# A minibinder at the surface of a Tistrella VapC toxin

The starting design is an 88-residue minibinder that lies across a VapC family toxin from Tistrella, part of a type II toxin-antitoxin system.

Target sequence: MLLDTSVYVDMLEGSASPALDALLETRRIQHSAIAVGELCHNFGRLTPEHPGSADVLRELSQVVDAIPGHRLDAPTSGVLLEAGILAGLLFRLGRLPKGQEVAAFNDAAIYLQALEQGYTVLTRNIRDFDLMNQILPAGRVLFYDRTS

Starting binder sequence: QTIKEPNGKEGKGAKAKTKAERDAILKEFEYKKILNKYGNEEEAKKSPEYKKLKKALKAAVESPEFYNYLKEAVDKGLFDKSILELLN

Folding the sequences together gives this model.
Amino acid sequence: MLLDTSVYVDMLEGSASPALDALLETRRIQHSAIAVGELCHNFGRLTPEHPGSADVLRELSQVVDAIPGHRLDAPTSGVLLEAGILAGLLFRLGRLPKGQEVAAFNDAAIYLQALEQGYTVLTRNIRDFDLMNQILPAGRVLFYDRTS
Amino acid sequence: QTIKEPNGKEGKGAKAKTKAERDAILKEFEYKKILNKYGNEEEAKKSPEYKKLKKALKAAVESPEFYNYLKEAVDKGLFDKSILELLN
Repeated sequence: MLLDTSVYVDMLEGSASPALDALLETRRIQHSAIAVGELCHNFGRLTPEHPGSADVLRELSQVVDAIPGHRLDAPTSGVLLEAGILAGLLFRLGRLPKGQEVAAFNDAAIYLQALEQGYTVLTRNIRDFDLMNQILPAGRVLFYDRTS
Repeated sequence: QTIKEPNGKEGKGAKAKTKAERDAILKEFEYKKILNKYGNEEEAKKSPEYKKLKKALKAAVESPEFYNYLKEAVDKGLFDKSILELLN
């Protein structure tokens, strides 16, 4: 399983259901450098002076530091180029609100990385991944929600 | 402050696309990848990828649903106008 950023966010916020926890315990987990990089955006954004942020940043550091190097994969430069093209096309088709260009690029990069490397993407973000899966059905996606 | 994905996005399910729409979007994506690789249409036309896409596109437009979607997408400026040259 290749994890989208939403999985890490839900685990860190305590929003992960028992079903999600069980899935993560029973499956081989791979980590995308794109998703981890997107998660690490919070180290630059959140102020440690805010009480809730300090706890979140500590947990985030623990999760990132615990990732084994052999389970952290980066997309190839070719995948990143194709992700830019795919995300740009989806934006032109009116499928993305303004101001979500970076998130769209990251989602496309995760999807195309998983397709090339033979992973199933685990995500809560149905909109972008379902659309990409309809266009490129050779890719595999497993959706979850917070309530189950 | 909470953990945030860039741009704070949470999505709802996408509406299902027709087979013609999905196939046309895929062909536009393949076309854009070819243009990116070769830098211009003149060089792209010489490539095996372009010739393969041309054959596939000519077959796909035998479906009126596909052809109508392709033409509409080009007319609205959603697809590259030059993709239609593959039909020549």

The binder's N-terminal strand rests near target Asn42 and Arg45, and the following loop passes target Asp130 and Gln134. Its first helix covers target Ile85, Leu86, Leu89 and Leu93, while a later loop meets target Arg92. All structures and binding changes described here are computed, and none is confirmed by measurement.

## The N-terminal strand and the Arg92 edge

The first mutant has isoleucine in place of Thr2, arginine in place of Lys4 and lysine in place of Gly13. Its predicted interface is far worse than that of the starting design. No reliable pose emerges. Binder Thr2 and Lys4 bond to target Arg45 and Asn42 through backbone atoms, which the new residues also possess, so the contacts offer little explanation.

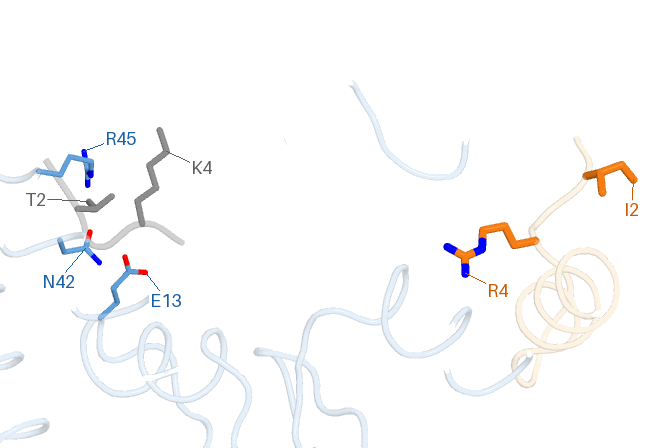
Isoleucine for Thr2 and arginine for Lys4, overlaid on the earlier pose near target Glu13, Asn42 and Arg45, with old side chains gray, new ones orange and target residues blue. Dashes in these pictures mark polar contacts in a single prediction; the discussion ignores those that don't recur across predictions.

Valine in place of Asn7, leucine in place of Lys32 and isoleucine in place of Leu78 together appear, by computation, to boost binding. Binder Leu32 keeps the contact with target Ile85 while removing a positive charge beside target Arg92, which now forms a salt bridge with binder Glu28. Binder Ile78 adds packing against that arginine, although Gly77 loses its bond to it and Val7 remains peripheral. Relieved repulsion and closer packing are both plausible causes. All three swaps pass into the running best.

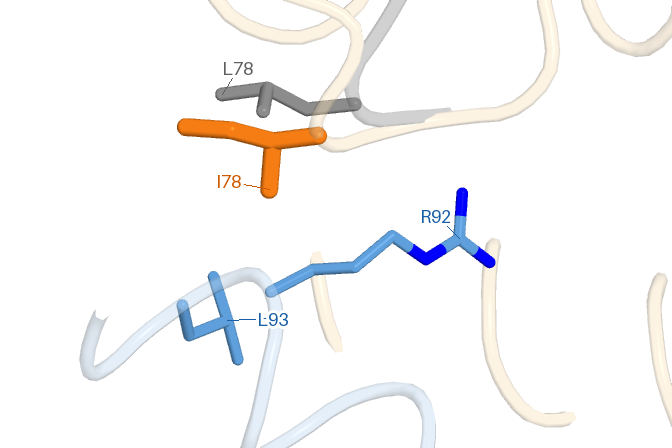
Isoleucine for Leu78, beside target Arg92 and Leu93.

With leucine in place of Ile3, aspartate in place of Lys9 and phenylalanine in place of Ile78, predicted affinity declines from the running best. Binder Leu3 trades target Val9 for Leu12. Reversing the charge at position 9 forfeits salt bridges to target Asp4 and Asp107, and binder Phe78 no longer packs against target Arg92. Either loss could contribute.

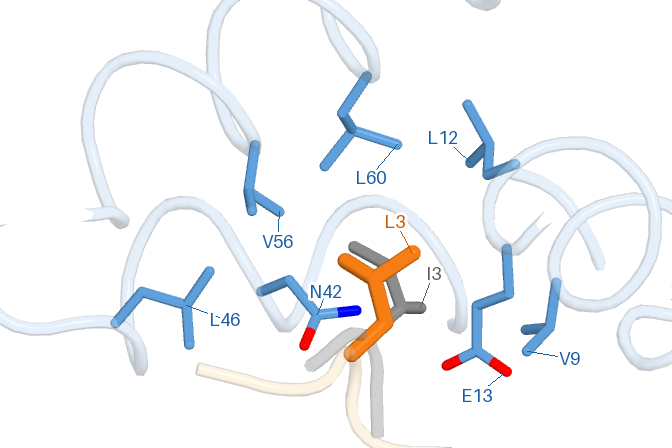
Leucine for Ile3, among target Val9, Leu12, Asn42 and Val56.

## The first helix and its flanking loops

With isoleucine in place of Arg22 and phenylalanine in place of Leu32, the binder's modelled hold is much weaker. The old side chains lie against target Gln134 and Ile85, respectively, and the mutant finds no dependable placement. A rigid ring may fit poorly at position 32, but losing the arginine could matter as much.

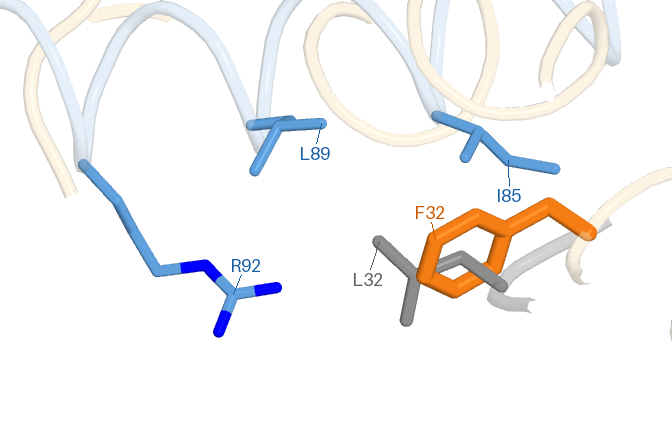
Phenylalanine for Leu32, overlaid on the earlier pose near target Ile85, Leu89 and Arg92.

Arginine in place of Lys17 and histidine in place of Phe29 give an interface predicted to be far worse than that of the running best. The binding mode becomes uncertain. The swap at position 17, beside target Leu131 and Gln134, preserves charge. Binder Phe29, however, covers target Ile85, Leu86 and Leu136, a nonpolar patch that probably suits the smaller, polar histidine poorly.

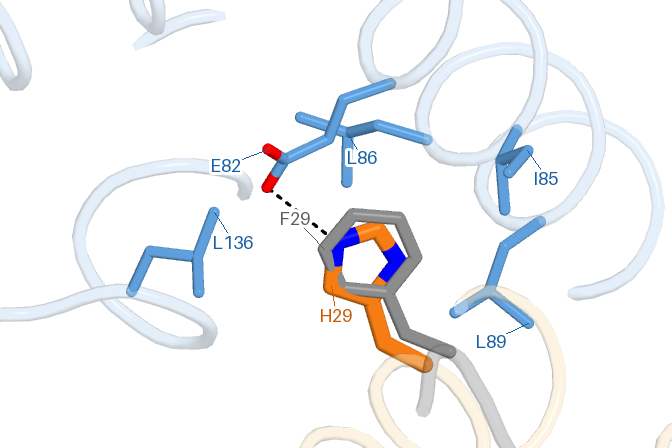
Histidine for Phe29, near target Ile85, Leu86 and Leu136.

In the calculation, tyrosine in place of Gly13, glutamate in place of Ile25 and tyrosine in place of Phe79 appear to compromise binding severely. No credible complex forms. Binder Gly13 and Phe79 only graze the target, whereas Ile25 sits against target Leu93 and Ile135. Burying a carboxylate there is likely to be costly, though replacing the flexible glycine may also disturb the loop.

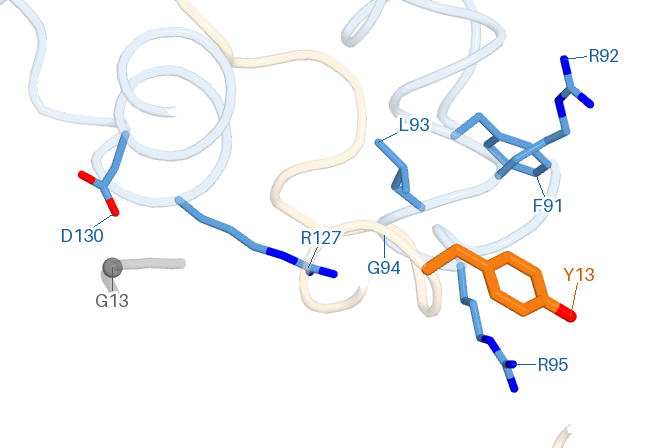
Tyrosine for Gly13, overlaid on the earlier pose near target Arg95, Arg127 and Asp130.

For glutamate in place of both Ile25 and Leu26, with arginine in place of Lys33, predicted affinity falls far below the running best. The pose is again unresolved. Arginine could in principle keep binder Lys33's salt bridge to target Glu82, so suspicion falls on the two acids facing target Leu93, Ile135 and Leu136.

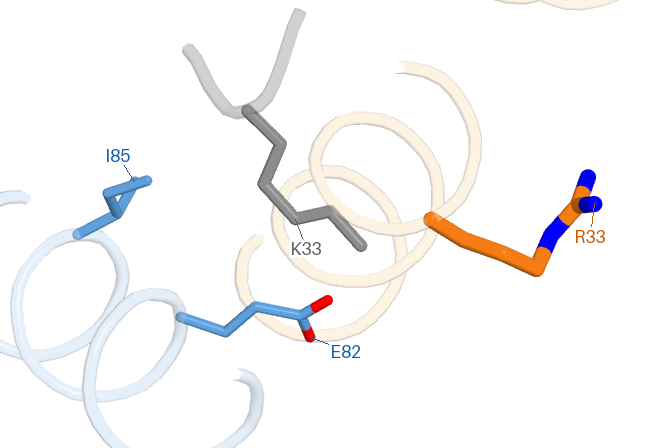
Arginine for Lys33, overlaid on the earlier pose near target Glu82 and Ile85.

With leucine in place of Glu10, valine in place of Ala16 and threonine in place of Ile78, the computed hold is weaker. Binder Leu10 finds no lasting partner, and the small, polar Thr78 gives up the backbone bond to target Arg92 and the packing on Arg92 and Leu93. The pose shifts, bringing the binder's N-terminus to target Phe143 and Asp145. Binder Val16 gains contacts with target Gln134 and Ile135, but Lys17 loses its own with Leu131 and Gln134.

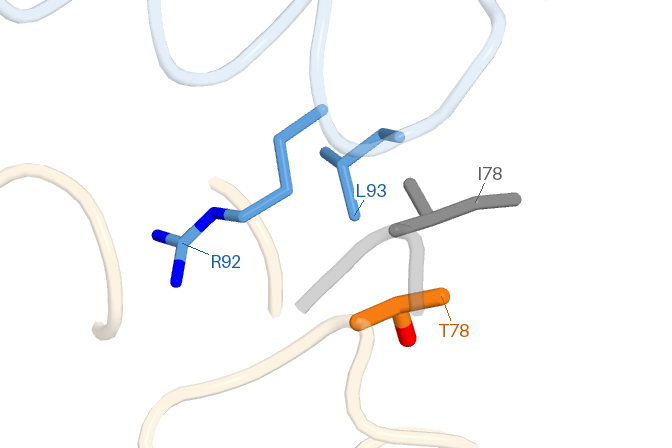
Threonine for Ile78, beside target Arg92 and Leu93.

Arginine in place of Ala14 and glutamate in place of Lys17 yield a modelled interface worse than that of the running best. Binder Glu17 gains a salt bridge to target Arg95 but stops packing on Leu131 and Gln134. The backbone bond from position 14 to target Asp130 disappears, as does binder Lys33's salt bridge to target Glu82. The new charge pair seems insufficient to repay these losses.

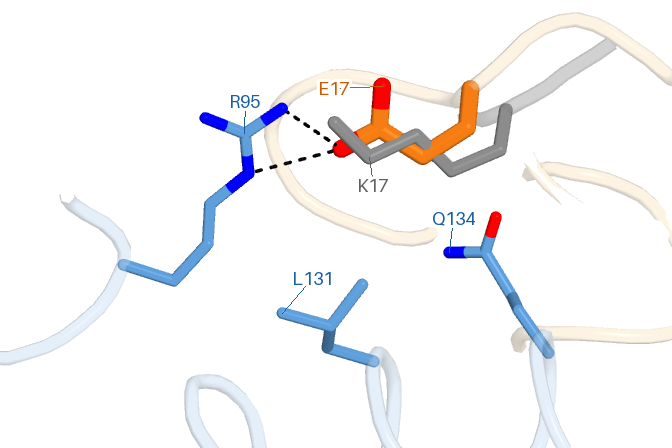
Glutamate for Lys17, near target Arg95, Leu131 and Gln134.

Lysine in place of Gly11 and valine in place of Phe29 are predicted to compromise binding heavily. The mutant cannot be placed with confidence. Binder Gly11 merely brushes target Ile126, while Phe29 spans target Ile85, Leu86 and Leu136. Valine is nonpolar but may be too short to cover that patch.

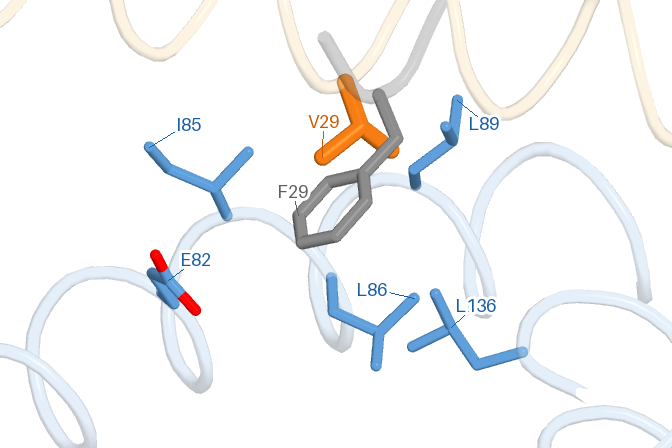
Valine for Phe29, near target Ile85, Leu86 and Leu136.

## The target's C-terminal strand and the Gln134 face

With tyrosine in place of Lys4 and leucine in place of Ala14, expected affinity declines from the running best. The pose shifts, and binder Tyr4 leaves target Asn42 and Arg45 to pair backbones with target Phe143 and pack against it. Binder Leu14 moves from target Asp130 to Leu93, while Lys17 loses its contacts with target Leu131 and Gln134. The rearranged loop may cost more than the strand gains.

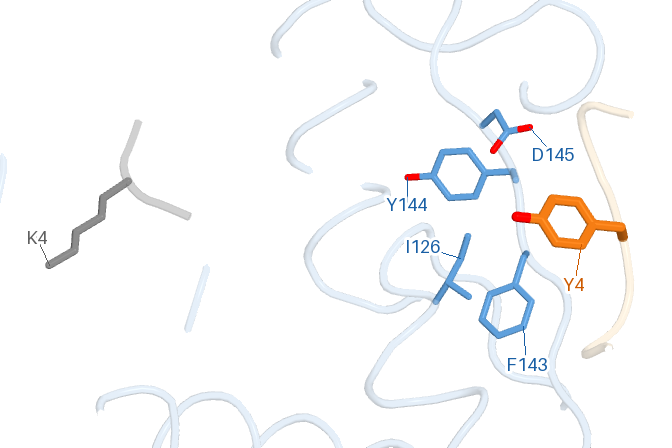
Tyrosine for Lys4, near target Phe143, Tyr144 and Asp145, with the old binder overlaid on the new pose.

With tyrosine in place of Lys4 and glutamine in place of Lys15, the predicted hold is stronger. The pose shifts here too, setting binder Tyr4 and Pro6 against target Phe143. The backbones of binder Val7 and Gly8 bond to target Asp130, and Gln15 bonds to the backbone of target Arg127, packs against it and makes a backbone bond to Gln134. Binder Lys17 stops packing on target Gln134, and Asp80 loses its salt bridge to target Arg92. Since the previous mutant also has Tyr4, the benefit seems to depend on the accompanying loop. Both swaps join the running best.

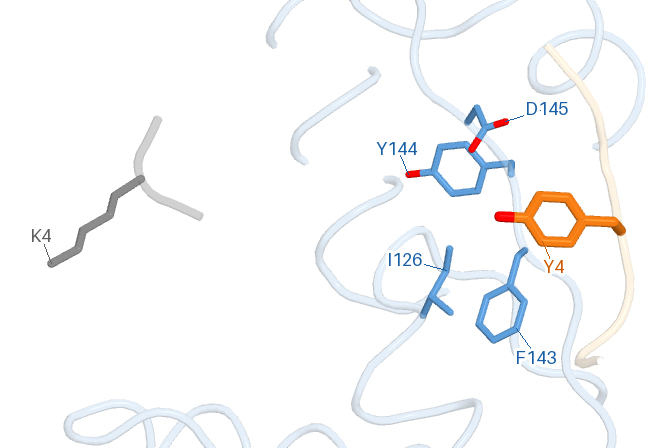
Tyrosine for Lys4, beside target Ile126, Phe143 and Asp145, with the old binder overlaid on the new pose.

Tryptophan in place of Ile3 and leucine in place of Ile25 give a predicted interface about equal to that of the running best. Binder Trp3 extends the packing on target Leu23, Leu142 and Tyr144 to Ala19, Leu20 and Leu122, and binder Leu25 adds target Leu89. Both sites seem to accept other hydrophobic shapes, but the extra contact brings no clear gain, and neither swap is kept.

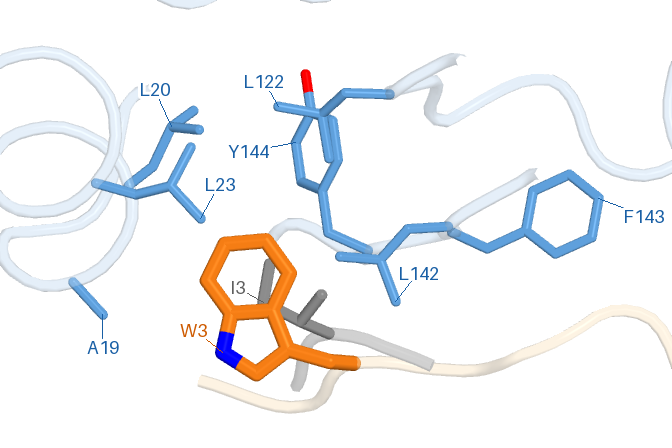
Tryptophan for Ile3, among target Ala19, Leu20, Leu23, Leu122, Leu142 and Tyr144.

Arginine in place of Lys9, glutamate in place of Arg22 and leucine in place of Ile78 appear in the model to compromise binding. Binder Glu22 still touches target Gln134, but Arg9 draws away from it, and Leu78 loses the packing on target Arg92. The bonds from binder Val7 and Gly8 to target Asp130 also vanish, apparently outweighing a new salt bridge between binder Glu21 and target Arg95.

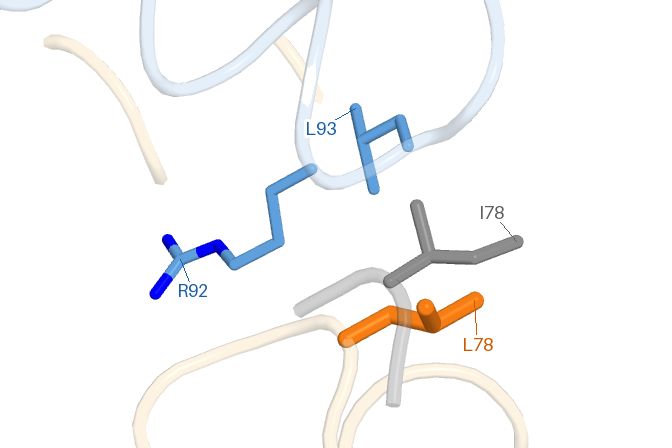
Leucine for Ile78, beside target Arg92 and Leu93.

For phenylalanine in place of Lys9 and leucine in place of Gln15, computed affinity drops below the running best. Binder Leu15 still packs on target Arg127, but its side chain cannot form glutamine's hydrogen bond. Binder Phe9 scarcely reaches target Gln134, and the loop again lets go of target Asp130. This polar surface seems poorly served by nonpolar replacements.

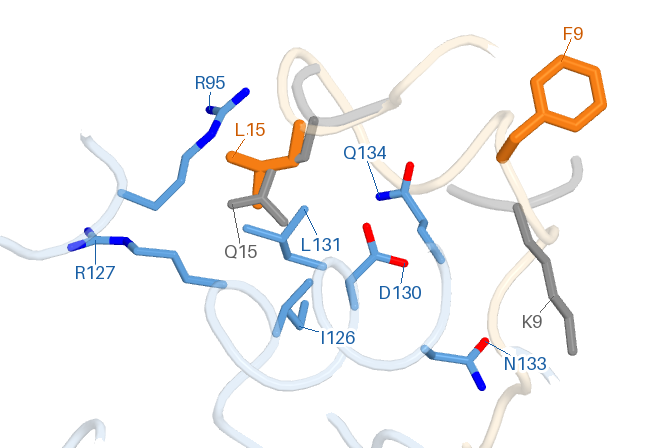
Leucine for Gln15 and phenylalanine for Lys9, near target Arg127, Asp130 and Gln134.

## The helical patch and the interface margins

With methionine in place of Leu32, leucine in place of Asn36 and valine in place of Ile78, the predicted hold is essentially unchanged. Binder Met32 keeps target Ile85 and Leu89 and also reaches Arg92, while Leu36 touches target Ile85 as asparagine does. Binder Val78, nonpolar and β-branched like isoleucine, preserves the contacts with target Arg92 and Leu93. The running best stands.

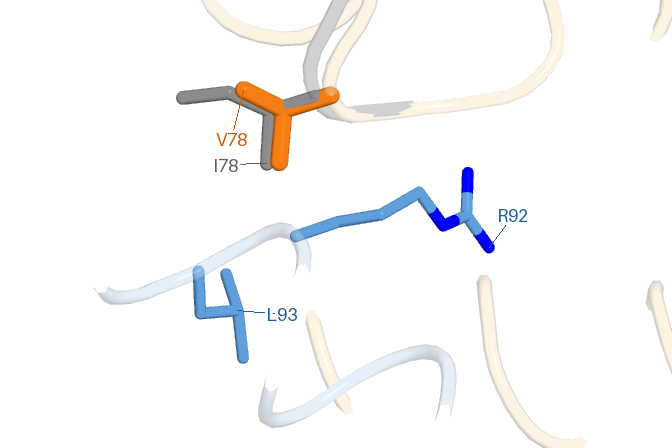
Valine for Ile78, beside target Arg92 and Leu93.

Tryptophan in place of Gln1, leucine in place of Arg22 and lysine in place of Tyr69 produce a computed interface far worse than that of the running best. Binder Trp1 spreads over the target near Ser15 and Tyr144, and Leu22 adds target Ile135. Meanwhile, binder Ile3 loses target Leu142 and Tyr144, Lys9 loses Gln134, and position 69 loses its faint touch on Leu93. Tryptophan may displace the strand, but these contacts do not fully explain so large a decline.

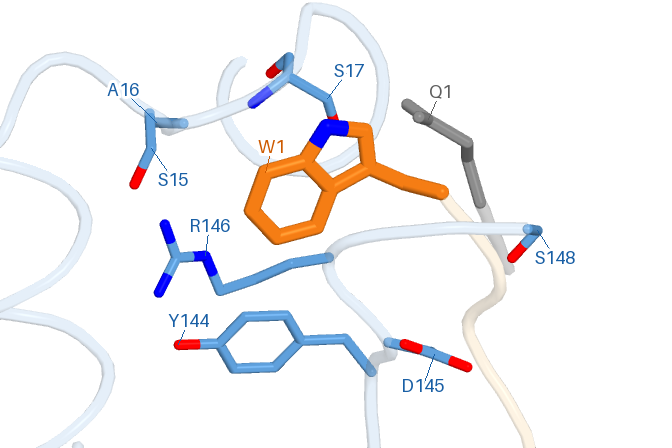
Tryptophan for Gln1, near target Ser15, Ser17, Tyr144 and Asp145.

Tyrosine in place of Thr2 and isoleucine in place of Phe29 are expected to compromise binding greatly. No trustworthy pose results. Binder Thr2 only skims the target's C-terminal strand, whereas Phe29 packs on target Ile85 and Leu86. As with valine, a smaller, β-branched residue may neither fill the ring's space nor suit the helix.

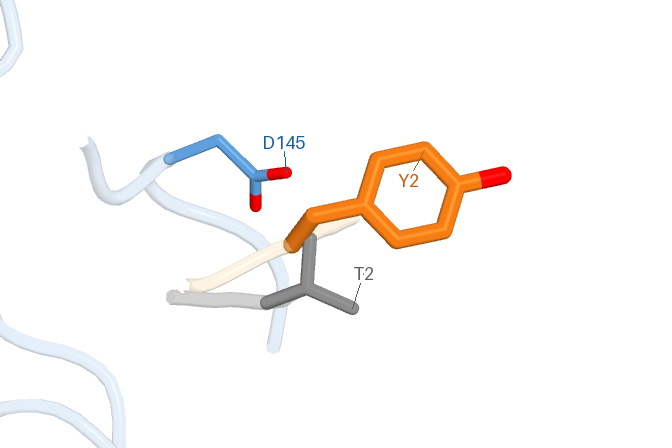
Tyrosine for Thr2, near target Asp145.

With lysine in place of Tyr4 and phenylalanine in place of Lys17, predicted affinity declines from the running best. Binder Lys4 retains the backbone pairing with target Phe143, but exchanges ring packing for a salt bridge to Asp145. Binder Phe17 packs more widely, on target Arg95, Leu131, Gln134 and Ile135, yet Gln15 loses its bond to target Arg127 and Lys9 leaves Gln134. Either swap could be responsible.

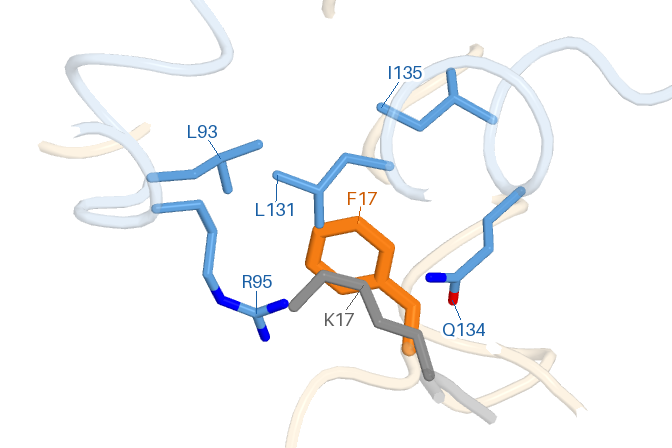
Phenylalanine for Lys17, among target Arg95, Leu131, Gln134 and Ile135.

## What the target asks of a binder

The best design overall carries Tyr4, Val7, Gln15, Leu32 and Ile78. It has a confidently modelled interface and is predicted to bind far better than the starting design.

Final binder sequence: QTIYEPVGKEGKGAQAKTKAERDAILKEFEYLKILNKYGNEEEAKKSPEYKKLKKALKAAVESPEFYNYLKEAVDKGIFDKSILELLN

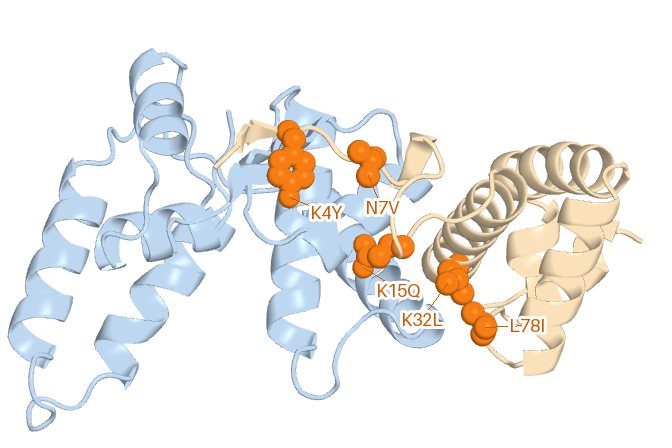
The final complex, with the target pale blue, the binder pale orange and side chains that differ from the start as orange spheres.

Because every mutant combines swaps, preferences at single positions remain inferences. The predictions favor a nonpolar helix face over target Ile85, Leu86, Leu89, Leu93 and Ile135, with phenylalanine at binder position 29, isoleucine or leucine at 25, and leucine or methionine at 32. Target Arg92 is best met by binder Glu28 and by isoleucine or valine at 78, with no positive charge at 32.

At the target's C-terminal strand, they favor a hydrophobic residue at binder position 3, with Tyr4 and Pro6 against target Phe143. The adjoining loop fares best with Lys9, Gln15 and Lys17, and with backbone bonds from Val7 and Gly8 to target Asp130.

The predictions argue against acids on the hydrophobic helix face, smaller residues at binder position 29 and replacement of binder Arg22 or the loop glycines at 11 and 13. They also disfavor added bulk that gains contacts at the expense of the strand's packing or the loop's hydrogen bonds.